Substitutions in a minibinder against an HPr family phosphocarrier protein

The binder covered a mostly helical surface of an HPr family phosphocarrier protein from an uncultured Oscillibacter species. On this surface a cluster of leucines lay beside a helix bearing alanine, isoleucine, asparagine and glutamine, with charged residues nearby. All structures and binding outcomes described here were computed, not measured.

Target sequence: MKTLQTRTVTVTIAEHQLNQIAALFIQKANSFKSQLTVSQGDNSVNAKSLLGFLSLEPPQGSQVTLTADGPDEEEALQALAGMLG

Starting binder sequence: SRSERLARRGAEFVRAALRLDEIFEGAEFRALSEEEQEERAEGAILAFIRAFDAFAREAREQGRSGEPTFREEFKRQQVRVTREAARERRRRQ

This is the structural model for those sequences.
Amino acid sequence: MKTLQTRTVTVTIAEHQLNQIAALFIQKANSFKSQLTVSQGDNSVNAKSLLGFLSLEPPQGSQVTLTADGPDEEEALQALAGMLG
Amino acid sequence: SRSERLARRGAEFVRAALRLDEIFEGAEFRALSEEEQEERAEGAILAFIRAFDAFAREAREQGRSGEPTFREEFKRQQVRVTREAARERRRRQ
């Protein structure tokens, strides 16, 4: 059985900064070949979609989980986790 | 009216986000180096940030009157704008 590569991040960004961080996050996510998902509770969105990401409503201080599956999955998780927390 | 301005700013914001998604999804964009990607997306990212600022400012002014927040109007406009974009894609096919 294969275990998906994941990283859990506590969201520290303020709501008023969300737009700039989201745009840069999605730009970076799209530079990777891996399938990428951002999850919170039962909600999951494609990490490569800006509108999908903006639809996710994480409260400040809550946790989100990044999931990657692909040839550059470890590099993607490391880069993207650093942008949220 | 205030409600018309808020809806317009929200729609502009959602359209700016869709434009970035279209750029990011392109095969030609994904083949570029990171530096070239930053250059290609820079203008669209700035336009997105400006649209966000205009929408957020309008939502804050109406929020002082007890109206729904930025997130509620964003969700309304996201539904409307993405449905319009999907209908437009089907017509082109």

The 93-residue binder met the target mainly through its helices 1, 3 and 4. Helix 1 lay against target L50, L51 and L54, helix 3 reached target N19, Q20 and A23, and helix 4 ran past the leucines and target S55 and E57. Each step made one or more substitutions in the incumbent, meaning the best design so far, and was judged against it.

Step 1. The binder received F48T in helix 3 and R71E in helix 4. The predicted verdict was a greatly impaired binder. F48 had packed against target N19, A23, L50 and L54, while R71 had formed a salt bridge with target E15 and touched E57. The variant could not be placed reliably on the target. Either the lost ring or the negative charge near target glutamates could have been responsible.

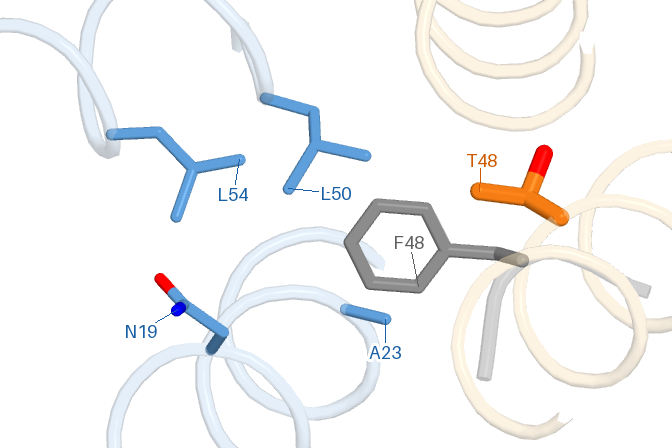
F48T is shown with target N19, A23, L50 and L54, with the old side chain in gray, the new one in orange and target residues in blue. Only one of the repeated predictions is pictured each time, with dashes for its possible hydrogen bonds; the text counts only contacts that most of the models share.

Step 2. A17Y and L18M were made together in helix 1. In silico, affinity declined sharply relative to the incumbent. A17 had rested on target L50 and L51, and binder L18 on target L51, but no dependable bound structure emerged for the variant. Tyrosine may have been too bulky so close to the leucines, although its effect could not be separated from that of methionine.

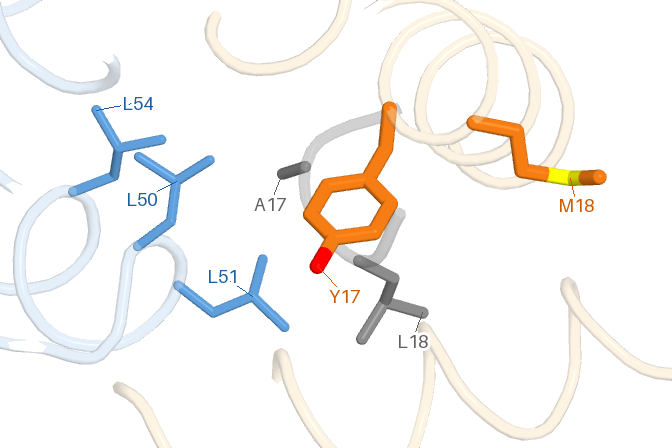
A17Y and L18M are shown with target L50, L51 and L54.

Step 3. Taken alone, F48L in helix 3 was predicted to make binding far weaker than the incumbent's. The ring had spanned target N19 and A23 on one side and L50 and L54 on the other, and with leucine the binder's position became uncertain. Since leucine is also hydrophobic, the site probably needed the size or flat shape of phenylalanine.

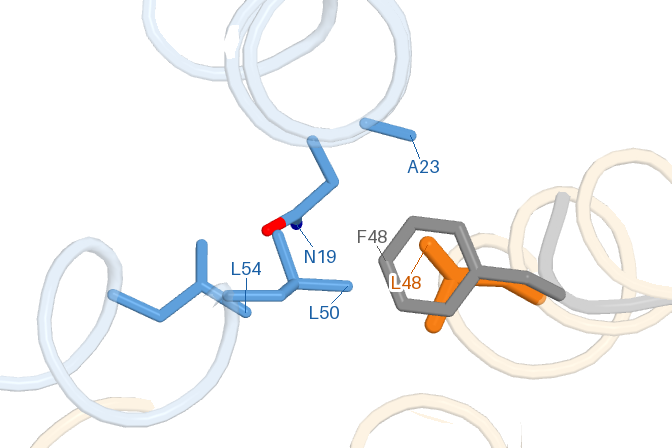
F48L is shown with target N19, A23, L50 and L54.

Step 4. For D21R in helix 1 with Q37V in helix 3, the computed verdict was a much poorer binder. D21 had sat against target S49 and L50 and hydrogen-bonded to the backbone of L50 and L51, whereas binder Q37 had only grazed target Q27 and S31. No convincing complex was obtained. Aspartate can accept hydrogen bonds from backbone amides and arginine cannot, which made D21R the likelier cause.

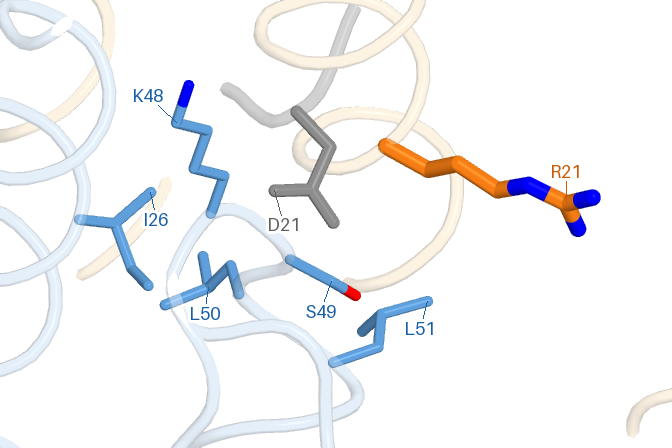
D21R is shown with target K48, S49, L50 and L51.

Step 5. E38R reversed a charge on helix 3. Modelled affinity was on par with the incumbent's, and the substitution was not kept. Glutamate and arginine alike only brushed target Q27, which suggested that charge mattered little at this peripheral position.

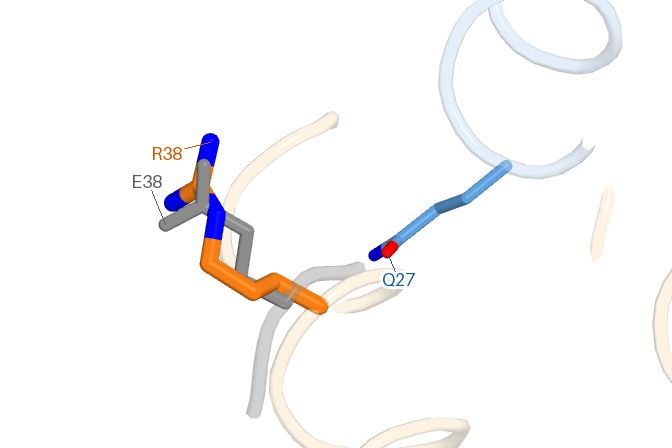
E38R is shown with target Q27.

Step 6. The variant with D21Y in helix 1 and I49N in helix 3 was expected to bind far less tightly than the incumbent. It had no trustworthy bound arrangement. Tyrosine removed the compact carboxylate that had engaged the backbone of target L50 and L51, and asparagine replaced a hydrophobic side chain lying against target Q20. Either loss could have contributed.

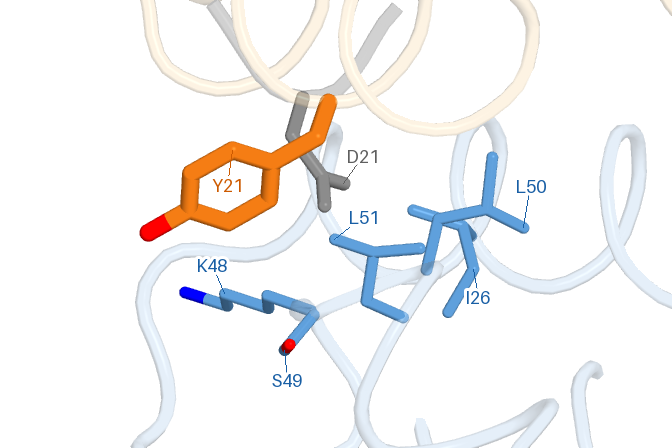
D21Y is shown with target K48, S49, L50 and L51.

Step 7. F74L was made in helix 4, and the predicted verdict was a severely impaired binder. F74 had packed against target L51 and L54, but leucine only skimmed target L54 and E57. Binder Q78 also lost its hydrogen bond to target S55, while binder D53 gained one to target N19. The smaller side chain apparently could not cover the leucines as the ring had.

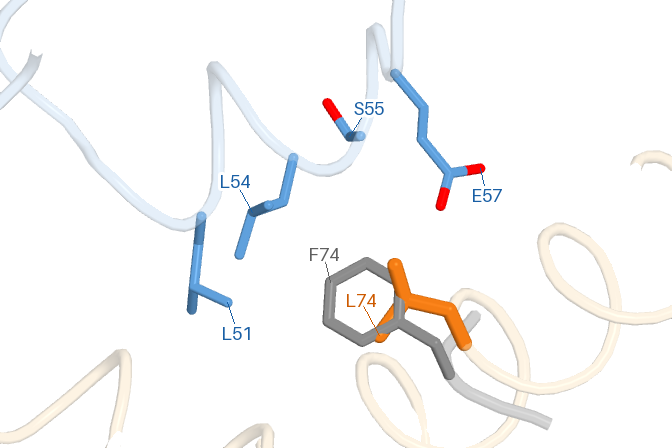
F74L is shown with target L51, L54, S55 and E57.

Step 8. D21R was paired with V81Y in helix 4. In silico, affinity fell far below the incumbent's. V81 had made no lasting target contact, and the variant's placement was unresolved. Every replacement of D21 had fared badly, each with a different partner, which pointed to its hydrogen bonds with the target backbone without isolating them.

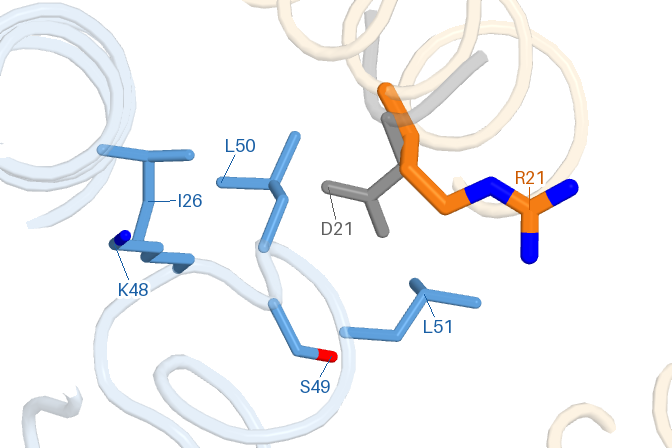
D21R is shown with target I26, K48, S49, L50 and L51.

Step 9. On its own, F74E in helix 4 was predicted to loosen binding greatly. No reliable complex remained to inspect. The substitution removed the ring from target L51 and L54 and offered those nonpolar side chains a charge that would be costly to bury. Together with F74L, it suggested a need for a large hydrophobic group here.

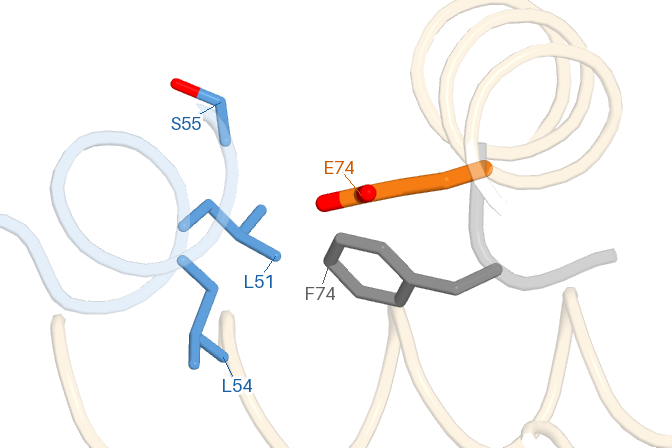
F74E is shown with target L51, L54 and S55.

Step 10. For A17V in helix 1 with E34Y in helix 3, the computed verdict was an equivalent binder, and the incumbent stayed. Valine kept the contacts with target L50 and L51 and added L54. Tyrosine exchanged a salt bridge to target K28 for packing against target Q27 and K28. Meanwhile, binder L18 lost touch with target L51, and binder F24 with target N30, so gains and losses may have cancelled.

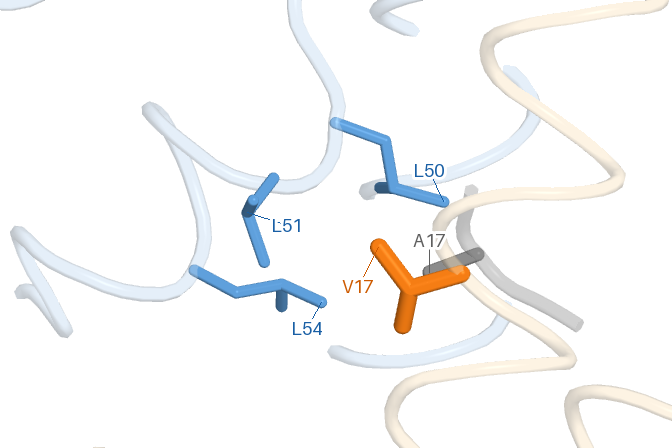
A17V is shown with target L50, L51 and L54.

Step 11. A41M in helix 3 was combined with F74L. Modelled affinity declined steeply relative to the incumbent. Methionine settled against target Q27, which alanine had scarcely reached, and binder R71 gained a hydrogen bond to the backbone of target E57. However, L74 made only glancing contact with target L54, and binder Q78 again lost its bond to target S55. As in step 7, the missing ring probably dominated.

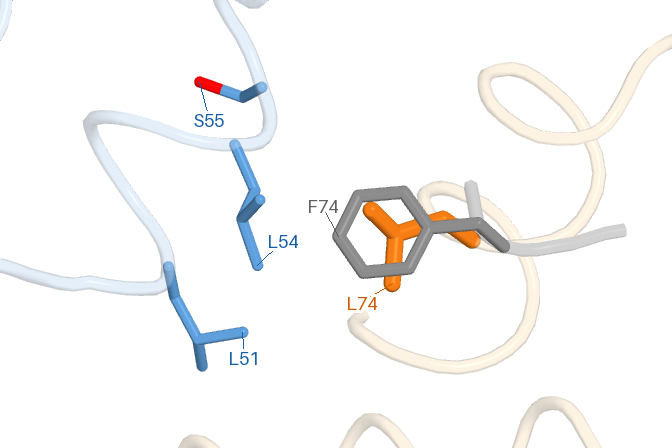
F74L is shown with target L51, L54 and S55.

Step 12. Taken alone, I49L in helix 3 was predicted to tighten binding, and this variant became the incumbent. Both isoleucine and leucine packed against target Q20. They differ only in where the side chain branches, and the contacts did not explain the gain.

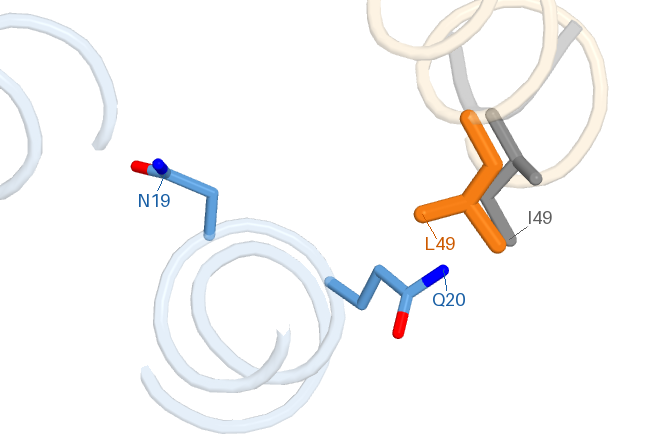
I49L is shown with target N19 and Q20.

Step 13. F24Y added a hydroxyl group in helix 1. The predicted verdict was a binder equivalent to the incumbent, and the substitution was set aside. Phenylalanine had lain against target I26, Q27 and N30, and tyrosine retained I26 and N30, so the preserved ring seemed sufficient. Binder Q78 lost its hydrogen bond to target S55 here too, suggesting that this loss alone had not caused the large drop with F74L.

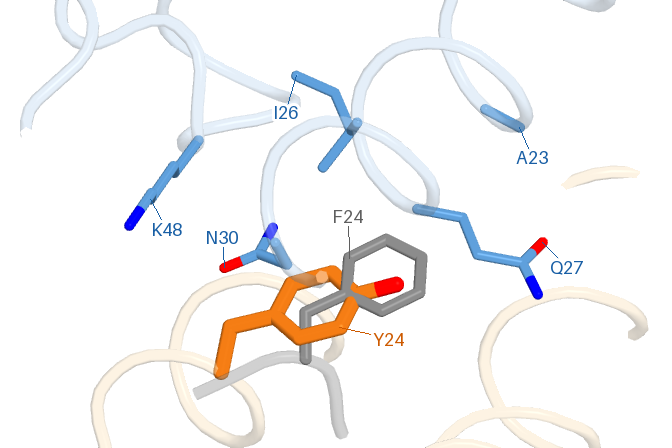
F24Y is shown with target I26, Q27 and N30.

Step 14. F13Y and A17I were made together in helix 1. In silico, affinity improved over the incumbent, and both were carried forward with I49L. Binder position 13 traded packing against target L54 for a hydrogen bond to target N19. A17 had touched only target L50 in the incumbent, whereas isoleucine reached L50, L51 and L54. Binder F48 and L49 also gained contact with target N19. The new polar bond, fuller coverage of the leucines, or both may have helped.

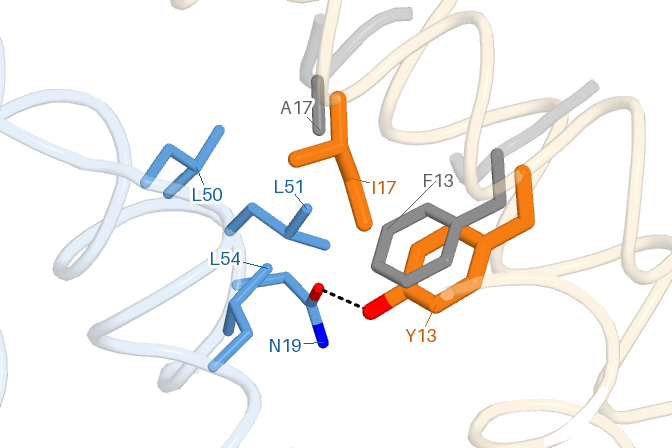
A17I and F13Y are shown with target N19, L50, L51 and L54.

Step 15. By itself, F24K in helix 1 was expected to make binding much weaker than the incumbent's. The ring had covered target A23, I26, Q27 and N30, while lysine engaged only Q27, through packing and a hydrogen bond. Binder D21 gained a hydrogen bond to target S49, and binder L49 lost contact with target N19. Given that tyrosine had been tolerated, broad aromatic packing appeared to matter more here than added polar bonds.

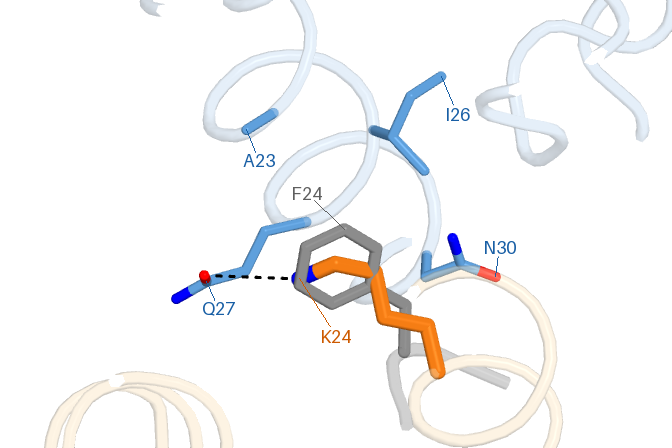
F24K is shown with target A23, I26, Q27 and N30.

Step 16. For R83E in helix 4, the computed verdict was an equivalent binder, so the incumbent was retained. Neither side chain made persistent contact with the target, which probably explained why even a reversed charge made little difference.

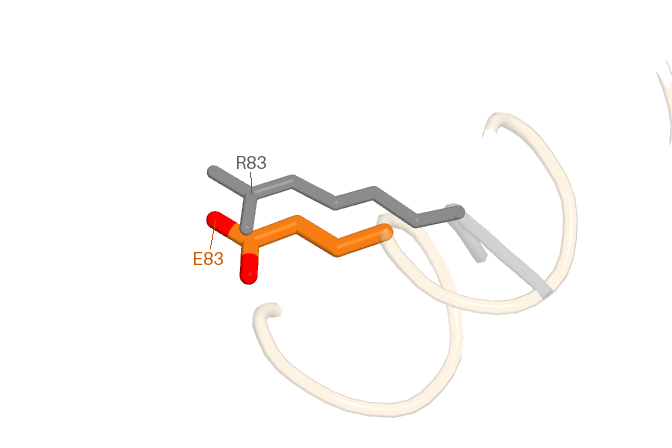
R83E is shown, with no target residue close enough to be drawn.

Step 17. L20F in helix 1 was paired with G26D in a loop. Predicted affinity rose above the incumbent's, and both were kept. Leucine had touched target L50, whereas phenylalanine spanned target A23, I26 and L50. Binder D21 gained a hydrogen bond to target S49, and binder A41 and I45 came to rest on target Q27 and A23, respectively. Binder F24 lost contact with target I26, and binder E34 its salt bridge to target K28. Binder position 26 had no stable target contact before or after, so the ring was the likelier contributor, although it was not tested alone.

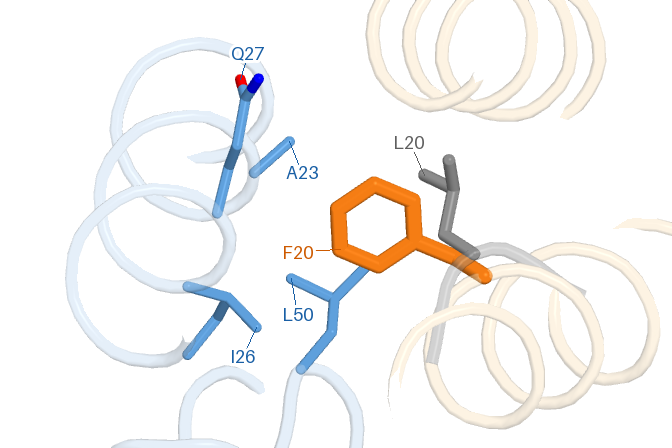
L20F is shown with target A23, I26, Q27 and L50.

The best design overall carried F13Y, A17I, L20F, G26D and I49L, and it was predicted to bind far better than the starting design, with a confidently modelled interface.

Final binder sequence: SRSERLARRGAEYVRAILRFDEIFEDAEFRALSEEEQEERAEGAILAFLRAFDAFAREAREQGRSGEPTFREEFKRQQVRVTREAARERRRRQ

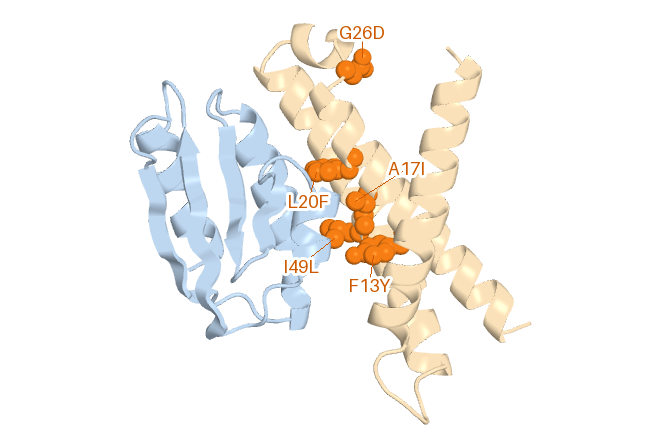
The whole final complex is shown with the target in pale blue, the binder in pale orange and the side chains that differ from the start as orange spheres.

The predictions favored broad hydrophobic coverage of target L50, L51 and L54 and of the neighboring helix around target A23. On the binder, this meant keeping phenylalanine at positions 48 and 74, where even leucine fell far short, and an aromatic ring at 24. They also favored retaining aspartate at 21, whose carboxylate met the target backbone at L50 and L51.

Around that core, the predictions favored leucine at binder position 49, isoleucine at 17 together with a tyrosine at 13 that bonded to target N19, and phenylalanine at 20, tested only alongside aspartate at 26. They were indifferent to charge reversals at 38 and 83. They argued against shrinking the rings at 48 and 74, against putting a charge at 24 or 74 and, on the evidence of paired substitutions only, against tyrosine at 17 or a bulky replacement for D21.